The target is homogentisate 1,2-dioxygenase from an unclassified Asticcacaulis, an enzyme of tyrosine breakdown; the chain used here may be only one domain of it.

Target sequence: MRVGLILAITAFAPLAHAEDATKPATCAAPSDDNLPASWAAWKATQSLVPATDAAKSPDVTPGHAYALTLSPVAQIIYPVSADKPLVANTFGGLLSLKLAEGGTYGIALDGKAWIDVVKDGAIVKSVSHDHGPACTTVRKTVDFKLDPGLYAIQIANAPVANLKLAIISK

The binder is a miniprotein of 63 residues, with three helices followed by a loop that forms its C-terminal tail.

Starting design: QPILSDAEKREIKRQLKELALRDPGQFNDLLRQAREAGNTQYIALFFAAGQEVEDEDPEFYKN

Structure prediction before any mutation:
Amino acid sequence: MRVGLILAITAFAPLAHAEDATKPATCAAPSDDNLPASWAAWKATQSLVPATDAAKSPDVTPGHAYALTLSPVAQIIYPVSADKPLVANTFGGLLSLKLAEGGTYGIALDGKAWIDVVKDGAIVKSVSHDHGPACTTVRKTVDFKLDPGLYAIQIANAPVANLKLAIISK
Amino acid sequence: QPILSDAEKREIKRQLKELALRDPGQFNDLLRQAREAGNTQYIALFFAAGQEVEDEDPEFYKN
């Protein structure tokens, strides 16, 4: 048994993608001053340290934005395995979200990260994603259709530890 | 655990990359098991495979 642990592991495959060079969506100076009223929370953040253990997950609520300090992914015990392979030297964290009302919610980020929303031990599939309002600091929005209840937000593979996150009712 | 040769590491990483694309959940579960066992050679191979999958898929904004 020379490759011991590998005998417990099954086989694998890869992907690739092309890059846009000079798209016309130029923005010399991103500004949040003209965000629609539904994004008002994006402009006022509160500091938050997402957990590395789900039992210690801090609460987040819709209508607020958070300046997150993330932890190395190697330190995080994800309660549900992330739906993206974890990448070395990236950052993440765990949050708790309690919803009183159902609806479509956008999780908005000012940077790169993978987002999984978890309900009762299962990943909720996103319904759409986009780059957010043009020429603002919003870089990614992932939309979820959620019933009332308690959710976990799992953050993975952020290339830097500082990340702004908001939950926007849509 | 014997020290893995470079050829063994390349083959294990190839298999881990295929797993990462086919079943990311199982990839991460096995990584968790390698961490619990303290298997530093395998932990390094898991992270190297994950990094290569991410580098080969530039569509960061899709979720």

How this design sits on the target is uncertain. The model gives it no placement that can be trusted, so its contacts cannot be read residue by residue. In each round below, one residue of the incumbent, the best design so far, is replaced, and the variant is compared with that incumbent. All structures and all effects on binding come from a structure prediction model and its scoring of the interface; nothing here has been measured.

## Round 1: L to A at position 21

L21 lies on helix 1 of the binder, and the substitution trims its large greasy side chain to a single methyl group. Predicted binding is unchanged, and the starting design remains the incumbent. Neither version has a trustworthy placement, so there are no reliable contacts to compare. The result does not show whether L21 matters once the binder is firmly docked.

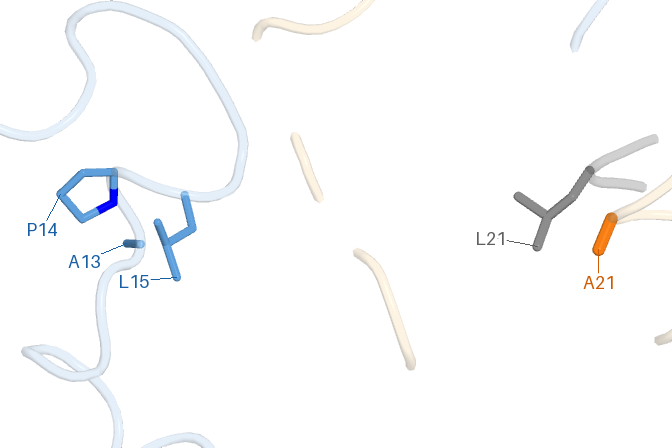
L to A at position 21, with the old side chain in gray, the new one in orange and target residues A13, P14 and L15 in blue. Dashes in these pictures mark polar contacts in a single prediction; the text follows the consensus of the predictions, so the two can differ.

## Round 2: E to K at position 54

This substitution, on helix 3, replaces a negatively charged side chain with a long, positively charged one. Predicted binding is greatly improved, and the variant becomes the incumbent. The complex now has a readable interface, in which K54 of the binder rests against V87, in a loop of the target. The contacts of E54 are unknown, so the gain cannot be traced to one lost or gained contact. A positive charge may simply suit this site better than a negative one, although no charged partner on the target is seen for K54.

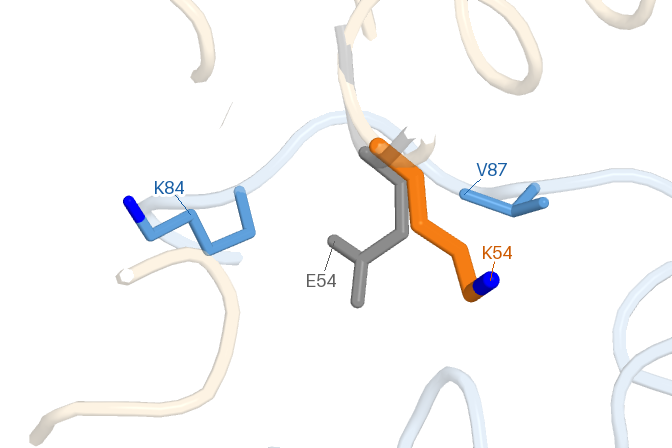
E to K at position 54, shown with target residues K84 and V87.

## Round 3: N to W at position 28

N28 sits on helix 2, facing the target loop that runs from S81 to A88. Replacing it with tryptophan leaves predicted binding greatly reduced, so the incumbent stays. In the incumbent, the side chain of N28 hydrogen-bonds to the backbone of three target residues, A82, K84 and L86. The variant has no reliable placement, so what W28 does is unknown. Tryptophan is far bulkier than asparagine and lacks its amide, which probably makes it a poor substitute where the partner is exposed backbone.

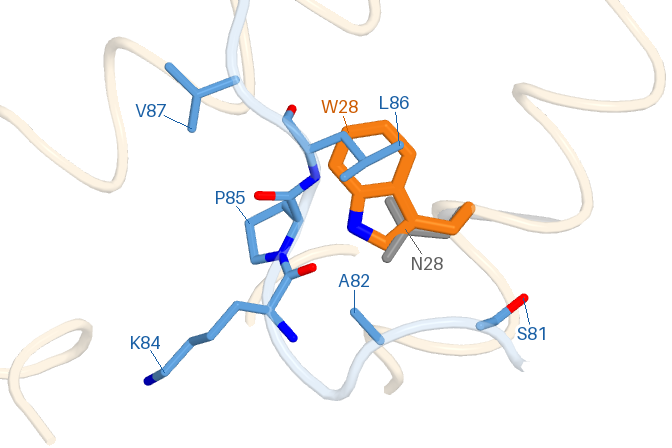
N to W at position 28, the variant laid onto the earlier design's pose, with target residues S81, A82, K84, P85, L86 and V87.

## Round 4: F to Q at position 60

F60 belongs to the binder's C-terminal loop, and here its aromatic ring gives way to a polar amide. The outcome is a large loss: predicted binding is greatly reduced, and the incumbent is kept. F60 nestles among K84, P85, V87 and N157 of the target, touching two of its loops at once. With glutamine the model no longer settles on a placement. The likely reason is the loss of a broad nonpolar surface, which glutamine cannot replace against P85 and V87.

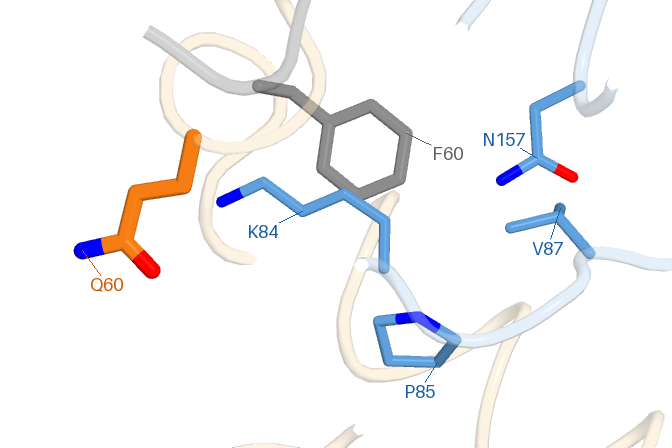
F to Q at position 60, with target residues K84, P85, V87 and N157.

## Round 5: D to E at position 29

This is a conservative substitution on helix 2: the negative charge is kept and the side chain grows by one carbon. Predicted binding is nevertheless reduced, though not drastically, and D29 is retained. The shorter side chain hydrogen-bonds to S81 of the target, whereas E29 makes no lasting contact with the target at all. Since the charge is the same in both, the difference probably lies in length.

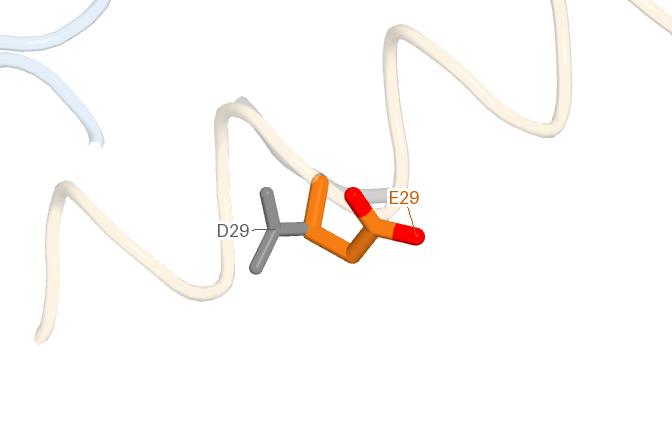
D to E at position 29, the old binder laid onto the new pose, with no target residue close enough to be drawn.

## Round 6: N to A at position 28

Position 28 is tested again, this time with a small side chain that cannot hydrogen-bond. Predicted binding is greatly reduced, and the incumbent still stands. N28 offers the same three hydrogen bonds as before, to the backbone of A82, K84 and L86, and the alanine variant has no dependable placement. Alanine is smaller than asparagine, so excess bulk cannot be the problem here. Loss of the polar amide is the more likely cause.

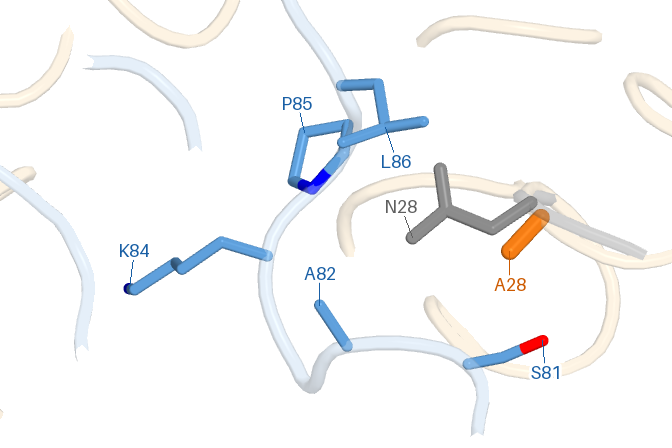
N to A at position 28, the variant laid onto the earlier design's pose, with target residues S81, A82, K84, P85 and L86.

## Round 7: Y to R at position 61

Y61 is the neighbor of F60 in the C-terminal loop, and the substitution trades its aromatic ring for a long, positively charged chain. Arginine fares badly, with predicted binding greatly reduced, and the variant is dropped. Y61 packs against K112, A113 and N157 of the target and uses its side chain to hydrogen-bond to the backbone of N157. Its own backbone also hydrogen-bonds to K140. None of this can be confirmed for R61, whose complex is not confidently placed. A positive charge near K112 and K140, both also positive, is probably unwelcome.

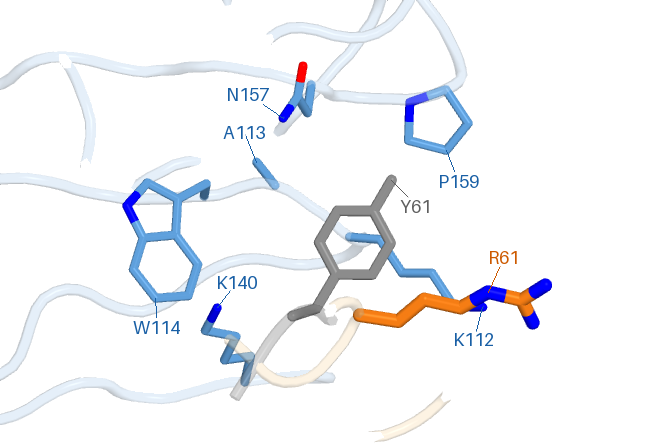
Y to R at position 61, the variant laid onto the earlier design's pose, with target residues K112, A113, W114, K140, N157 and P159.

## Round 8: N to I at position 28

Isoleucine brings a branched, purely nonpolar side chain to the same place on helix 2. Predicted binding is greatly reduced once more, and N28 remains in the incumbent. The side chain that hydrogen-bonds to the backbone of A82, K84 and L86 is gone, and no trustworthy pose takes its place. Large aromatic, small and branched nonpolar side chains have now all failed here in the predictions. What they share is the inability to replace asparagine's amide.

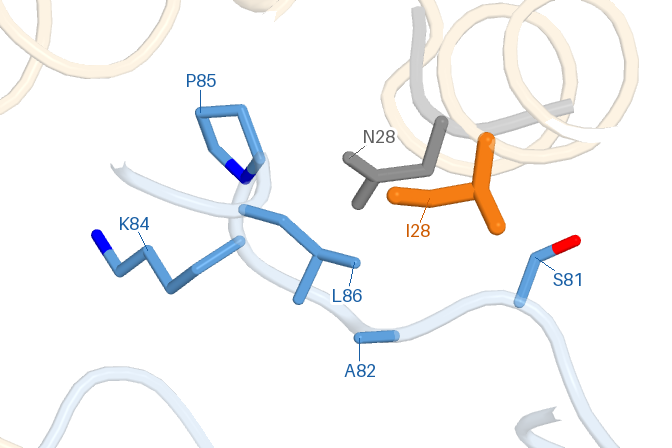
N to I at position 28, with target residues S81, A82, K84, P85 and L86.

## Round 9: N to S at position 63

N63 is the last residue of the binder, and serine is a smaller polar replacement. Predicted binding is reduced, and the incumbent is unchanged. N63 packs on W114 and V142 of the target, while its side chain hydrogen-bonds to K140 and to the backbone of I115, and its backbone hydrogen-bonds to S126. S63 keeps the hydrogen bond to K140 and the packing on V142 but loses the rest. Serine is still polar, so its smaller size is the probable weakness.

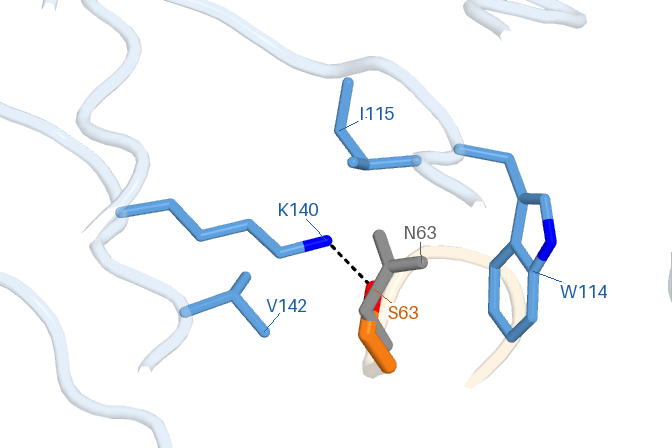
N to S at position 63, the old binder laid onto the new pose, with target residues W114, I115, K140 and V142.

## Round 10: Y to L at position 61

Leucine keeps much of tyrosine's greasy character but has neither the ring nor the hydroxyl. The result is again a large drop, with predicted binding greatly reduced, and Y61 is kept. This variant can be read in detail. L61 still packs on K112, A113 and N157, and its backbone still hydrogen-bonds to K140. What disappears at this position is the side-chain hydrogen bond to the backbone of N157. Elsewhere, the backbone of G25 gains a hydrogen bond to S81, while that of N63 loses its bond to S126. The missing hydroxyl is a plausible cause, since the packing survives, but these few changes may not account for so large a loss.

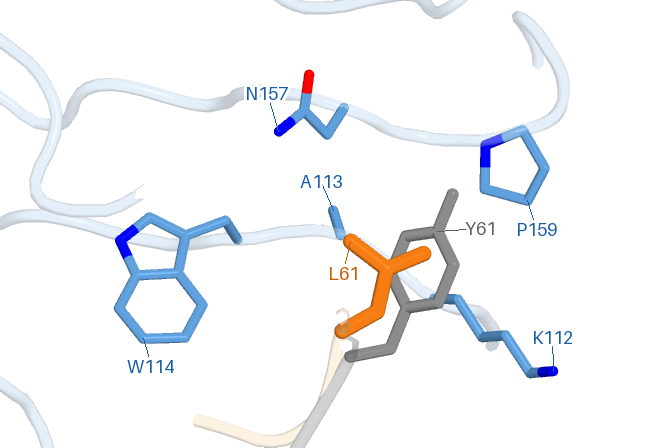
Y to L at position 61, the old binder laid onto the new pose, with target residues K112, A113, W114, N157 and P159.

## Round 11: K to V at position 54

Here the lysine introduced on helix 3 is replaced by a short, uncharged side chain. Predicted binding is greatly reduced, and K54 stays. The contacts are only partly helpful: V54 still packs on V87, just as lysine does, while F60 of the binder loses its own contact with V87. Touching V87 is therefore not enough at this position. The loss of positive charge may matter, which would agree with the earlier comparison of lysine and glutamate, but the contacts do not prove it.

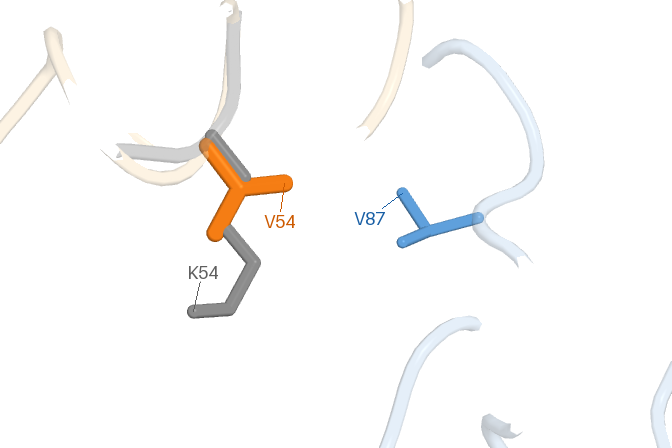
K to V at position 54, the old binder laid onto the new pose, with target residue V87.

## Round 12: N to D at position 28

Aspartate is nearly the same size and shape as asparagine, but it carries a negative charge in place of the neutral amide. Even so, predicted binding is greatly reduced, and the incumbent holds. N28 hydrogen-bonds through its side chain to the backbone of A82, K84 and L86, and the aspartate variant has no reliable placement. Similar size is evidently not sufficient. An amide can both donate and accept hydrogen bonds, whereas a charged carboxylate only accepts, and that is a likely reason for the difference.

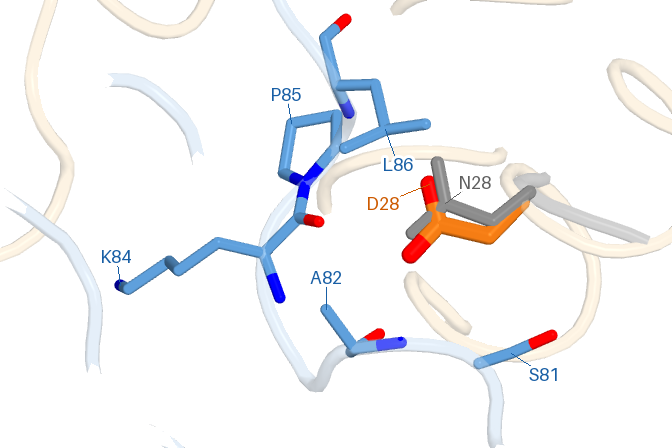
N to D at position 28, the variant laid onto the earlier design's pose, with target residues S81, A82, K84, P85 and L86.

## Round 13: N to Q at position 63

The amide at the end of the binder is kept, and the side chain is lengthened by one carbon. Predicted binding is improved, and the variant becomes the incumbent. Q63 retains every contact N63 made: packing on W114 and V142, side-chain hydrogen bonds to K140 and to the backbone of I115, and the backbone hydrogen bond to S126. It adds packing on I115 and K140. A salt bridge between D57 of the binder and K84 of the target is lost, yet the net effect is still favorable. The extra length probably lets the side chain cover more of the target.

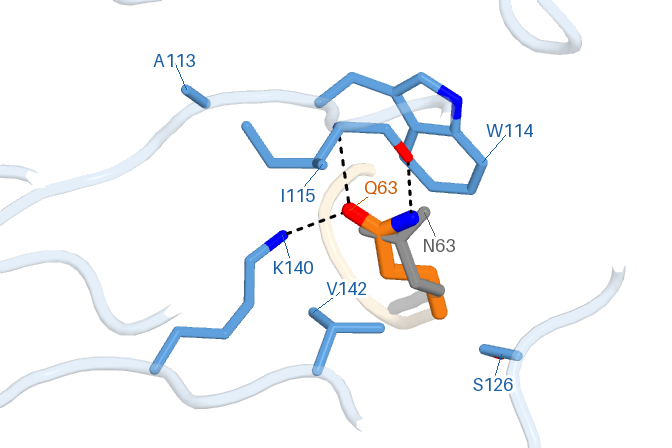
N to Q at position 63, with target residues A113, W114, I115, S126, K140 and V142.

## Round 14: G to A at position 50

This substitution adds one methyl group to helix 3. Predicted binding is improved, and the new version is carried forward as the incumbent, with K54 and Q63 already in place. G50 only grazes P85, L86 and V87 of the target, whereas A50 packs properly on V87. Nearby, Q51 gives up its own contact with V87. The small nonpolar methyl probably suits the nonpolar valine.

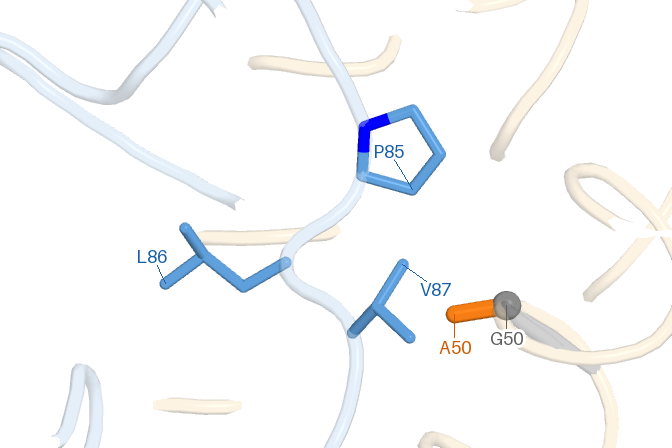
G to A at position 50, the old binder laid onto the new pose, with target residues P85, L86 and V87.

## Round 15: Q to G at position 15

Q15 is on helix 1, and glycine removes its side chain entirely. Predicted binding is unchanged, so the incumbent is retained. Neither residue keeps a steady contact with the target, which fits the lack of effect. Glycine generally weakens helices, however, so an unchanged interface says little about how well the binder would fold.

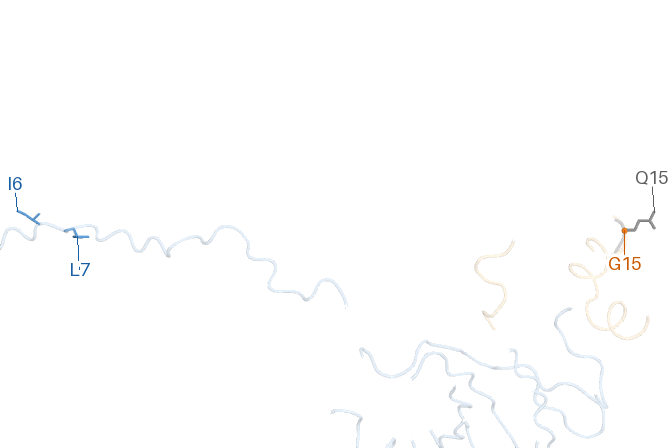
Q to G at position 15, with target residues I6 and L7.

## Round 16: L to A at position 30

L30 is on helix 2, close in sequence to N28 and D29, and alanine shortens it sharply. Predicted binding is unchanged, and L30 is kept. Unlike its two neighbors, it has no steady contact with the target, and neither does A30. A large nonpolar side chain appears to bring no advantage at the interface when it does not meet the target.

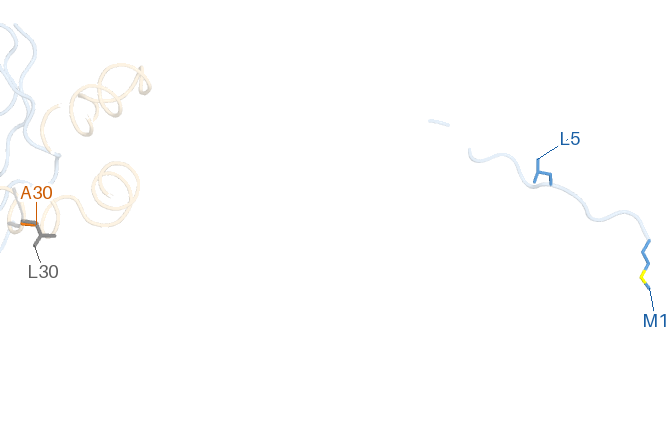
L to A at position 30, with target residues M1 and L5.

## Round 17: N to D at position 28

The exchange of asparagine for aspartate is repeated, now in the incumbent that carries K54, Q63 and A50. Predicted binding is greatly reduced, as it was in the earlier background, and N28 is retained. In this incumbent N28 packs on L86 as well as hydrogen-bonding to the backbone of A82, K84 and L86. D28 again leaves the complex without a confident placement. The neutral amide therefore seems to matter in both backgrounds.

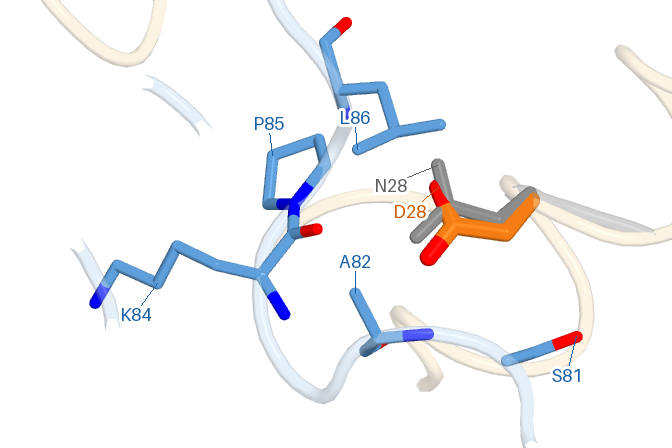
N to D at position 28, the variant laid onto the earlier design's pose, with target residues S81, A82, K84, P85 and L86.

## The resulting design

The best design overall is the one reached in round 14. It differs from the start by E to K at position 54, N to Q at position 63 and G to A at position 50. Its predicted binding is greatly improved over the starting design, and its interface is now confidently modelled.

Final design: QPILSDAEKREIKRQLKELALRDPGQFNDLLRQAREAGNTQYIALFFAAAQEVKDEDPEFYKQ

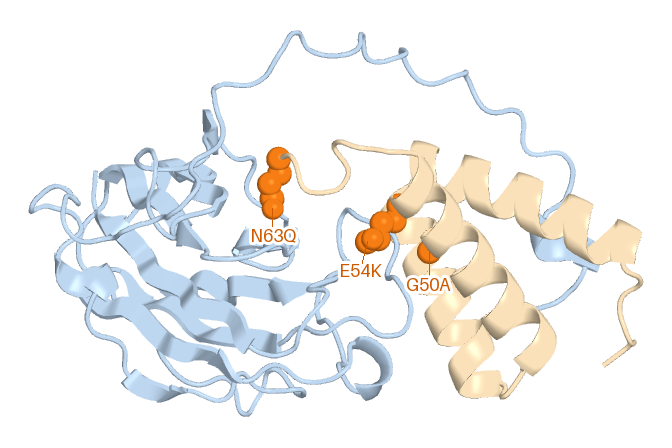
The whole final complex, with the target in pale blue, the binder in pale orange and the side chains that differ from the start as orange spheres.

## What this target wants from a binder

The predictions favor a binder that grips the target loop from S81 to A88 with its helices and reaches the strands and loops around W114, K140 and N157 with its tail.

Position 28 is the most thoroughly tested. It calls for asparagine, whose neutral amide hydrogen-bonds to the backbone of A82, K84 and L86; nonpolar side chains of any size, and the charged aspartate, are best avoided. Next to it, position 29 favors the short acid aspartate, which reaches S81, over the longer glutamate.

On helix 3, position 54 favors lysine over both glutamate and valine. Positive charge is a reasonable explanation, not an established one. Position 50 favors a small nonpolar alanine against V87 over glycine; larger residues are untested there.

In the tail, position 60 wants an aromatic, nonpolar side chain among K84, P85, V87 and N157, not a polar amide. Position 61 wants tyrosine, which combines packing with a hydrogen bond to the backbone of N157; leucine supplies only the packing, and arginine adds an unsuitable charge. Position 63 favors a long amide: glutamine over asparagine, and asparagine over serine.

Other residues of the final design also touch the target, including F27 on P85, F47 on V87 and A88, and R35 on A74, but none was varied, so their importance is unknown. Positions 15 and 30 make no steady contact and tolerate trimming in the predictions, which leaves them free to serve folding or solubility instead.